Designing a nanobody against 4-carboxymuconolactone decarboxylase

The target is 4-carboxymuconolactone decarboxylase from Bacteroidota.

Target sequence: MKETFGEQIDEMRKNAPDDQKHIQDYLASNCFGDYYTRNGLDMKTRELLTYSMLISMGGTDSQVRGHIQGNLNVGNNRETLIGITTQLLPYIGYPRTLNALACLNEVLPEK

Starting nanobody, numbered sequentially along its chain: DVQLQASGGGSVQAGGSLRLSCVASQNILSFFSMGWYRQVPGSQRERVALINKEELFYAGSVEGRFTISRDNAKNSIYLQMNNLKPEDSAVYYCRAVSYNSYWGQGTQVTVSS

Predicted structure:
């Protein structure tokens, strides 16, 4: 996960209140450690899937921005993320789609 | 906690050049979208240039005149500003954005006619 997210995960844990640090530990060891290292999907596909789920949930802007960066770090690009976002539009609606595009333009704007 | 420190502003005549620097307190350049923004009083900050991995962005008003670059060994990004115009006068801010977003303190650029 350091290759994809650098020190952001460590900083999230450092800044968490003491009674919430176990959630950050679960995130680091379980979500990023166990699930992201399983066989069957490469990192490019896992990051695309995670982006797709996060933009569909709502209320996830910091995670959406982080995974836009994660997608770029593993070799995906803006064109692919636009395509995924467009494909989801009929299912998630305009508010979530426009929000996803705003996050994308903040992290990885059109040239 | 990530801190960004911008420097290199100053006063120049139109047509001149300046180079801005922004130093990060931690090794973040490869994992964040790094950029330069500028603001004149009474307006919102506008994105001027951005570097993210190999991807570069420039606002249309500065394309061909400004160049963003980075030096990962020094935890720094730079903005080389050539052929400066009076409308480039502003406070310039560096920014790092990913999960978290961090802003540097501004550095004033003033371009005289």
């Amino acid at each position: 996960m350091k290759e994809t997210f650098g020190e952001q995960i460590d900083e999230m844990r450092k800044n968490a209140p003491d009674d919430q640090k176990h959630i950050q530990d679960y995130l680091a060891s379980n979500c990023f450690g166990d699930y992201y290292t399983r066989n069957g999907l490469d990192m490019k596909t896992r990051e695309l899937l995670t982006y797709s789920m996060l933009i569909s949930m709502g209320g996830t802007d910091s995670q959406v921005r982080g995974h836009i960066q994660g997608n770029l770090n593993v070799g995906n690009n803006r064109e692919t993320l636009i395509g995924i976002t467009t494909q989801l539009l009929p299912y998630i609606g305009y508010p979530r789609t426009l929000n996803a595009l705003a996050c994308l333009n903040e992290v990885l704007p059109e040239k | 906690d990530v801190q960004l420190q911008a420097s290199g502003g100053g006063s120049v005549q139109a047509g001149g050049s300046l180079r801005l620097s922004c130093v990060a307190s931690q090794n973040i350049l490869s994992f964040f979208s790094m950029g330069w923004y500028r603001q004149v009083p009474g307006s919102q900050r506008e994105r001027v240039a951005l570097i993210n991995k190999e991807e570069l962005f420039y606002a249309g008003s500065v394309e061909g005149r400004f160049t963003i670059s980075r030096d990962n060994a020094k935890n720094s990004i730079y903005l080389q500003m050539n052929n400066l115009k009076p409308e480039d006068s502003a406070v310039y801010y560096c920014r790092a954005v990913s999960y978290n977003s961090y802003w540097g303190q501004g550095t004033q650029v003033t371009v005289s006619s």

All structures and binding outcomes here are computed predictions, and none has been measured.

What happens when the starting binder takes Phe31His + Leu56Ser? Prediction: the pair is computed to be unfavorable. In CDR1, Phe31 rests against the target's Glu3, Phe5 and Gly6, while Leu56 in CDR2 only grazes target Lys111. Both replacements are more polar, but the candidate has no reliable pose to show which matters.

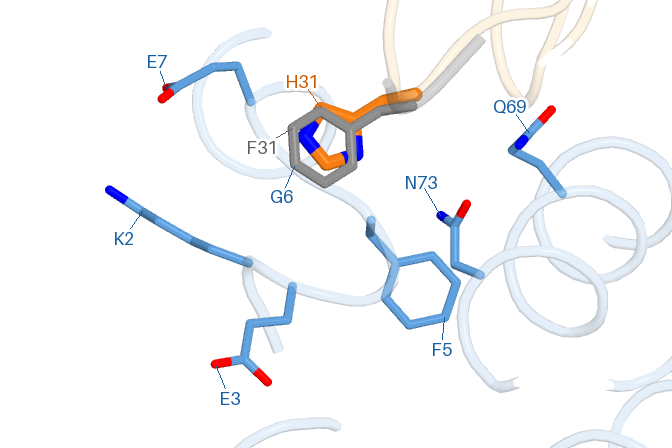
Phe31His near target Glu3, Phe5 and Gly6, with the old side chain gray, the new one orange and target residues blue. The close-ups each come from a single predicted structure, whose polar contacts are dashed; the text counts only contacts that most of the models share.

How does Lys53Gly + Tyr99Pro fare? Prediction: it is computed to be strongly unfavorable. Lys53 in CDR2 leans on target Leu72. Tyr99 in CDR3 packs against the target's Phe5, Gln63 and Gly66 and hydrogen-bonds to His67, while its backbone bonds to Gln8 and Arg65. The new pose is uncertain, but glycine has no side chain to pack, and proline lacks both an aromatic ring and a backbone NH.

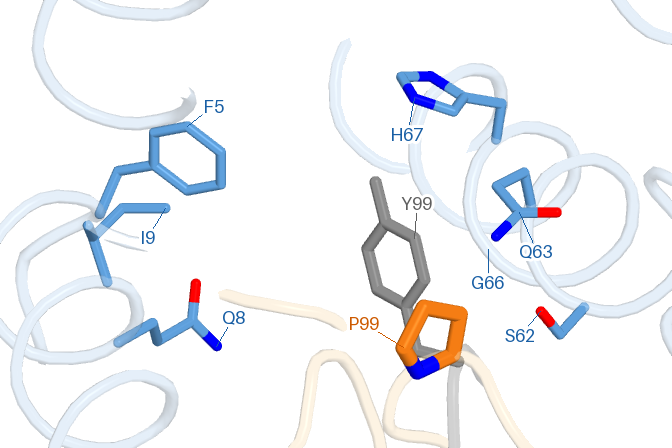
Tyr99Pro near target Phe5, Gln63, Gly66 and His67.

What about Val97Ile + Tyr99Pro? Prediction: this too is computed to be strongly unfavorable. Val97 in CDR3 sits against target Glu106, and isoleucine adds just one carbon. No dependable pose emerges. The shared proline is the likelier culprit, although neither candidate tests it alone.

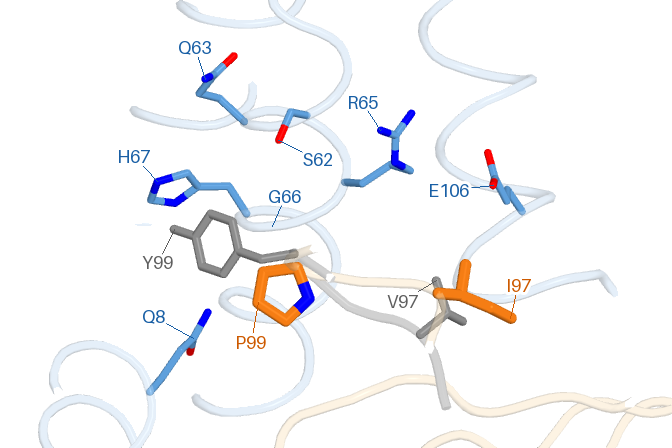
Val97Ile + Tyr99Pro near target Arg65, Gly66 and Glu106.

How does CDR1 respond to Gln26Arg + Phe32Lys? Prediction: the change is computed to be highly unfavorable. Gln26 only skims the target's Glu7 and Glu11, while binder Phe32 packs against target Gln8. The model cannot place this candidate with confidence. Trading a ring for a flexible, charged chain may cost packing.

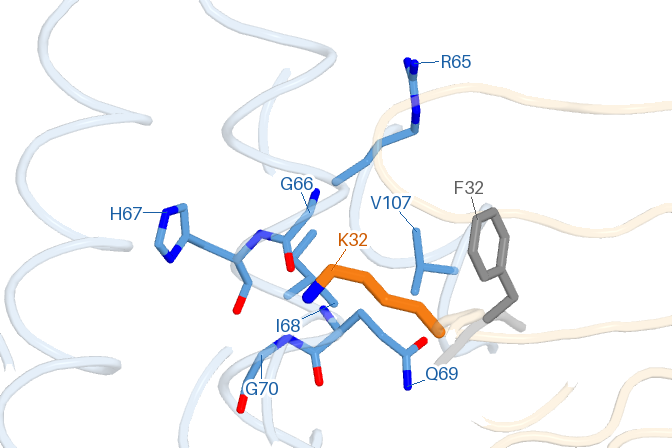
Phe32Lys laid onto the earlier design's pose, near target Arg65, Gly66, Gln69 and Val107.

What follows from Phe32Val + Arg95Phe? Prediction: a strongly unfavorable result is computed. Valine shrinks the side chain facing target Gln8, and phenylalanine cannot form the salt bridge that Arg95 in CDR3 makes with target Glu106. Either could matter, and the pose is too uncertain to tell.

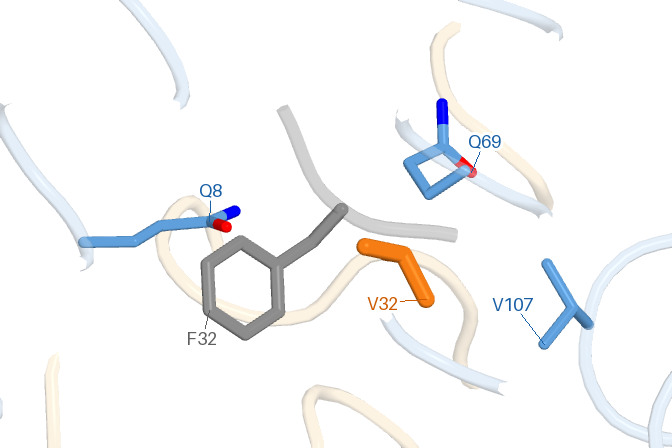
Phe32Val near target Gln8, Gln69 and Val107.

What does Phe57Tyr + Tyr99Trp do? Prediction: it is computed to be favorable, and becomes the current lead. Tyr57 in CDR2 stays on target Pro109. Trp99 keeps the target's Gln63 and Gly66, gives up Phe5 and the His67 hydrogen bond, and reaches Met12, Ser62 and the target's own Phe32. Its backbone now bonds to target Ser62 and Arg65. The larger ring may fill this helical site better, though the credit could be shared.

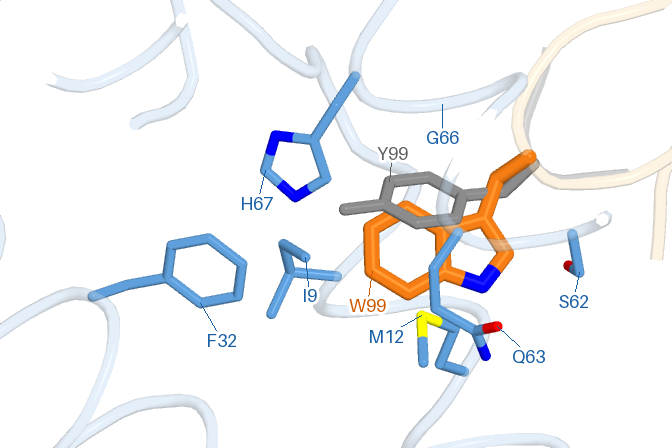
Tyr99Trp among target Met12, Phe32, Ser62, Gln63 and Gly66.

How does the current lead take Asn52Arg + Asn100Asp? Prediction: the pair is computed to be strongly unfavorable. Asn52 in CDR2 touches target Leu72 and hydrogen-bonds to target Gln69 and the Val107 backbone. Asn100 in CDR3 only brushes target Gln8. Both mutations add a charge, but without a trustworthy pose the cause stays open.

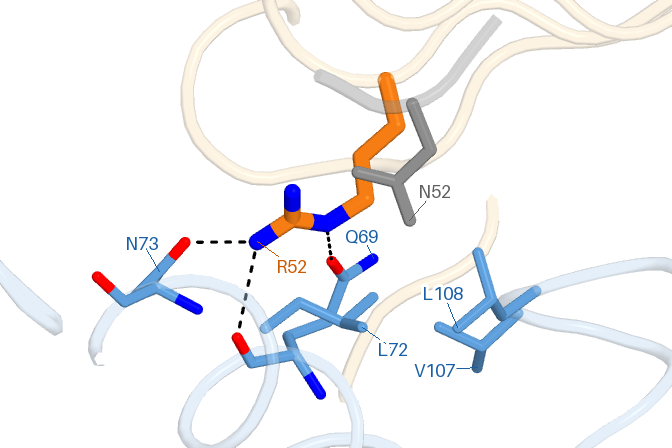
Asn52Arg near target Gln69, Leu72 and Val107.

What comes of Ser30Trp + Trp99Tyr? Prediction: it is computed to be highly unfavorable. Trp30 in CDR1 hardly reaches the target's Gln69 and Asn73, just like the serine. Tyr99 keeps target Gln63 and Gly66 but loses the packing on target Met12, Phe32 and Ser62. This supports tryptophan at 99, although the bulk at 30 may carry its own cost.

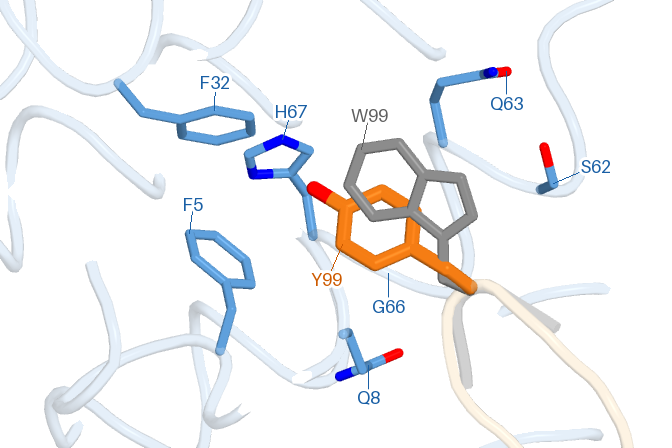
Trp99Tyr near target Phe32, Ser62, Gln63 and Gly66.

What is the effect of Asn52Arg + Ser101Thr? Prediction: the computed effect is unfavorable. Arg52 keeps the bond to target Gln69 and trades Leu72 for Leu108, but loses the bond to the target's Val107 backbone, a possible reason for the decline. Thr101 in CDR3 makes only glancing contact. The pose shifts, with binder Phe31 leaving target residues 4 to 6 and binder Phe32 settling on the target's Gly66, Gln69 and Val107.

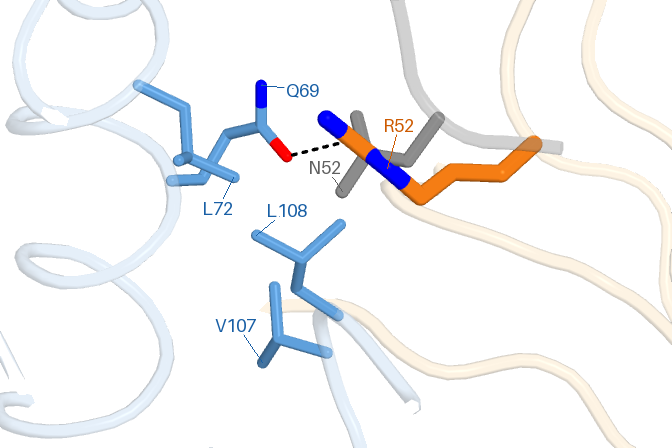
Asn52Arg beside target Gln69, Leu72, Val107 and Leu108.

And Asn52Arg + Lys53Gln? Prediction: this is computed to be strongly unfavorable. The pair replaces both the hydrogen-bonding asparagine and the lysine lying against the target's Leu72 and Asn73. No convincing pose results, so contacts cannot explain the decline.

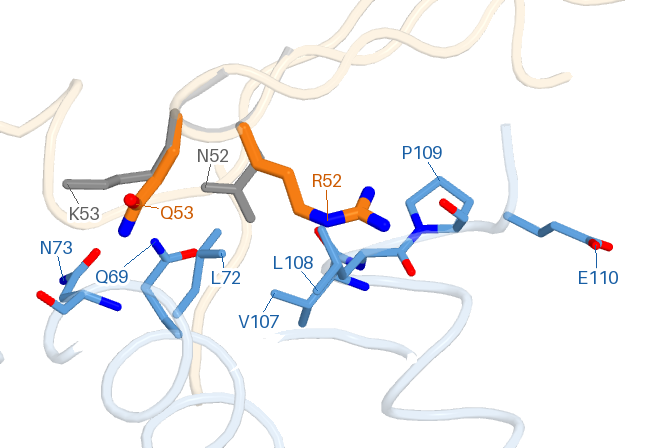
Asn52Arg + Lys53Gln laid onto the earlier design's pose, near target Gln69, Leu72, Asn73 and Val107.

Where does Ser33Ala + Ser101Thr leave the design? Prediction: the pair is computed to be favorable, and joins the current lead. Ala33 in CDR1 gives up serine's hydrogen bond to the target's Val107 backbone but still packs on that residue. Thr101 rests against target Arg65, where serine had no steady contact. Small gains in nonpolar packing may outweigh the lost bond, though neither mutation is isolated.

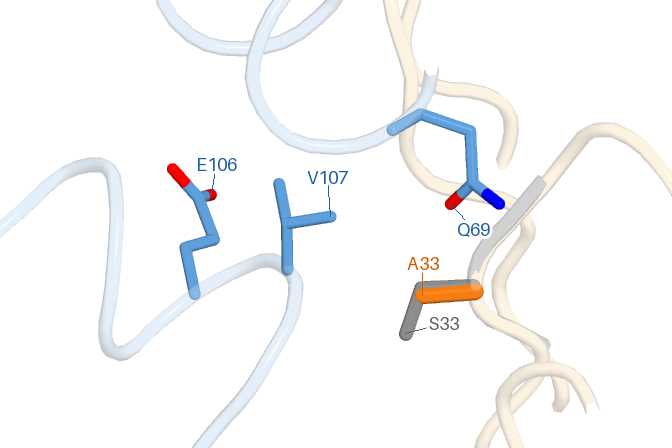
Ser33Ala near target Gln69, Glu106 and Val107.

How does Asn52Ser + Ser98Met compare? Prediction: it is computed to be strongly unfavorable. Ser52 seems too short to keep asparagine's bonds to target Gln69 and Val107. In CDR3, Met98 merely packs on target Gln8, whereas Ser98 hydrogen-bonds to it and, through its backbone, to target Arg65. Losing polar links at both positions plausibly explains the result.

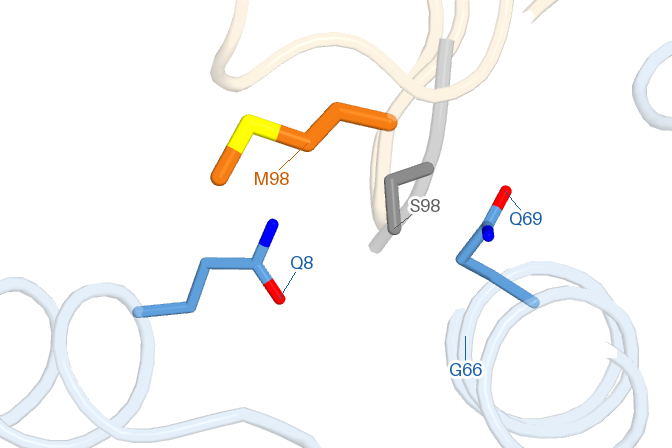
Ser98Met near target Gln8, Gly66 and Gln69.

What happens with Leu50Tyr + Leu56Trp in CDR2? Prediction: a highly unfavorable change is computed. Tyr50 keeps leucine's contact with target Pro109 and adds a bond to the target's Val107 backbone, while Trp56 still only grazes target Lys111. However, binder Tyr57 loses its packing on Pro109, suggesting that the added bulk disturbs the fit along this target loop.

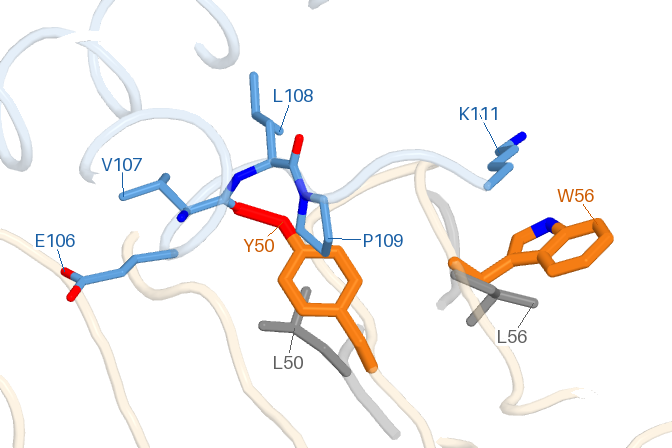
Leu50Tyr + Leu56Trp near target Val107, Pro109 and Lys111.

What does Phe32Leu + Ser98Thr bring? Prediction: it is computed to be unfavorable. Leu32 packs on the target's Arg65, Gln69 and Val107 in place of Gln8. Thr98 retains a hydroxyl yet loses both of serine's hydrogen bonds, perhaps because its branched shape fits differently. Either change could be responsible.

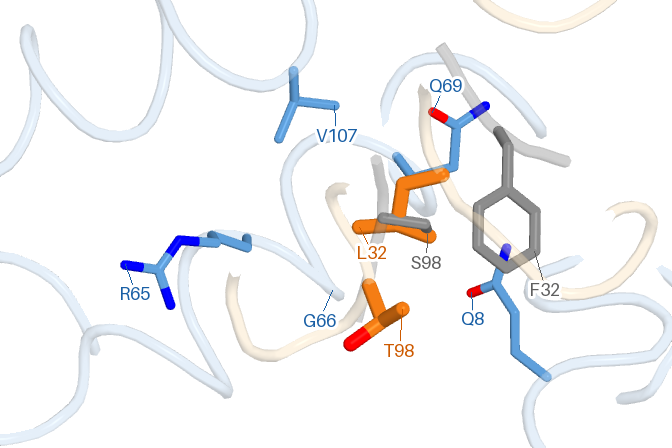
Phe32Leu + Ser98Thr near target Gln8, Arg65, Gln69 and Val107.

How does Asn52Arg + Leu56Ala fare? Prediction: the pair is computed to be favorable, and is carried into the current lead. Arg52 preserves both hydrogen bonds, to target Gln69 and the Val107 backbone, and packs on Leu108 instead of Leu72. Ala56 remains peripheral. Binder Phe31 leaves target residues 4 to 6 as binder Phe32 settles on the target's Arg65, Gly66 and Gln69. This design differs from the earlier Asn52Arg + Ser101Thr candidate only by Ala33 and Ala56, so one or both may help arginine keep its bond to Val107.

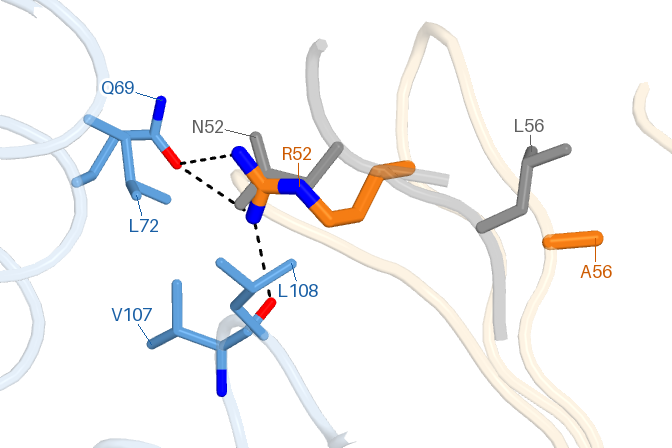
Asn52Arg + Leu56Ala with target Gln69, Leu72, Val107 and Leu108.

What about Phe32Tyr + Leu50Asn? Prediction: it is computed to be strongly unfavorable. Tyr32 keeps phenylalanine's target partners Arg65, Gly66, Gln69 and Val107, and Asn50 still touches target Pro109. Framework Arg47 loses its bond to the target's Asn105 backbone, but other contacts appear, so the contacts explain little. Polar groups may be costly at these packing positions.

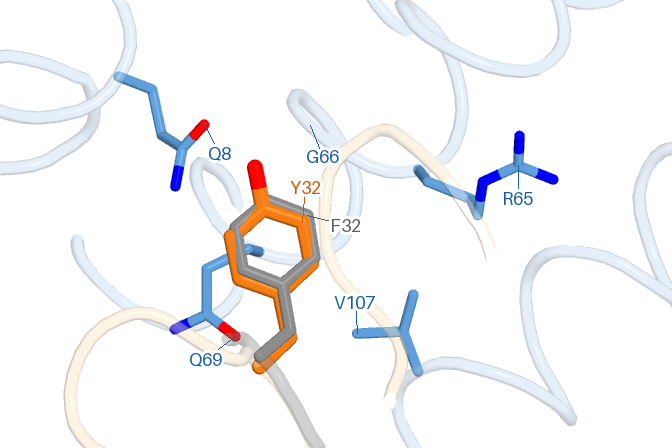
Phe32Tyr near target Arg65, Gly66, Gln69 and Val107.

What results from Phe32Trp + Tyr57Gly? Prediction: the combination is computed to be highly unfavorable. Trp32 stays on the target's Arg65, Gly66 and Gln69 but exchanges Val107 for Gln8. Gly57 scarcely touches the target loop from Leu108 to Lys111, which tyrosine covers. That lost packing is a likely cause, though tryptophan may contribute.

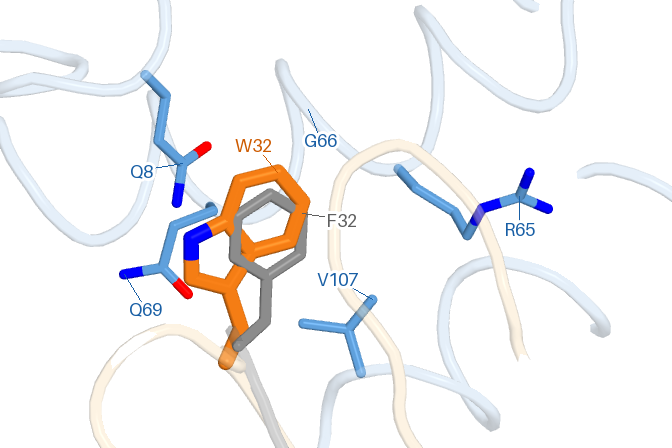
Phe32Trp near target Gln8, Arg65, Gly66, Gln69 and Val107.

The best design overall carries Ser33Ala + Asn52Arg + Leu56Ala + Phe57Tyr + Tyr99Trp + Ser101Thr. It is computed to be far more favorable than the start, with a confidently modelled interface.

Final sequence: DVQLQASGGGSVQAGGSLRLSCVASQNILSFFAMGWYRQVPGSQRERVALIRKEEAYYAGSVEGRFTISRDNAKNSIYLQMNNLKPEDSAVYYCRAVSWNTYWGQGTQVTVSS

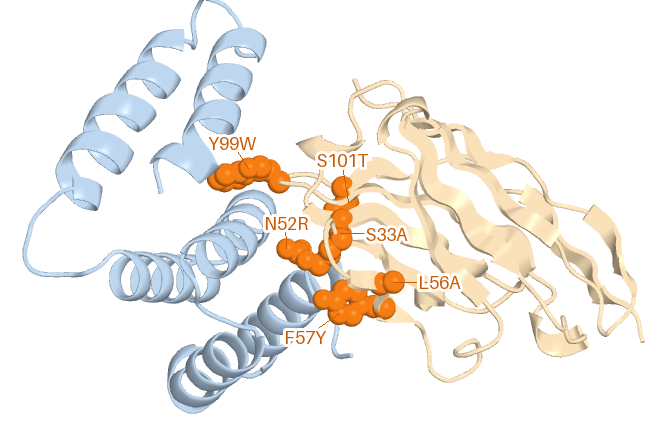
The final complex, with the target pale blue, the binder pale orange and side chains that differ from the start as orange spheres.

What does this target want from a binder? On its helices, the predictions favor tryptophan at binder position 99, against target Phe5, Gln8, Gln63, Gly66 and His67, and phenylalanine at 32, against target Arg65, Gly66, Gln69 and Val107. Asn100 and Thr101 support these by contacting target Ser62 and Arg65. Along the target's terminal loop, they favor leucine at 50 on Pro109 and an aromatic ring at 57.

The favored polar links are binder Arg95 to target Glu106, binder Arg47 to the target's Asn105 backbone, and a side chain at 52 that bonds to both target Gln69 and the Val107 backbone. Asparagine can do this, while arginine is favored only in the design that also has alanines at 33 and 56.

The predictions argue against proline at 99, glycine at 57, added bulk at 50 and 56, and replacing the binder's Phe32, Arg95 or Ser98. Because the mutations come in pairs, each warning applies most firmly to the combination tested.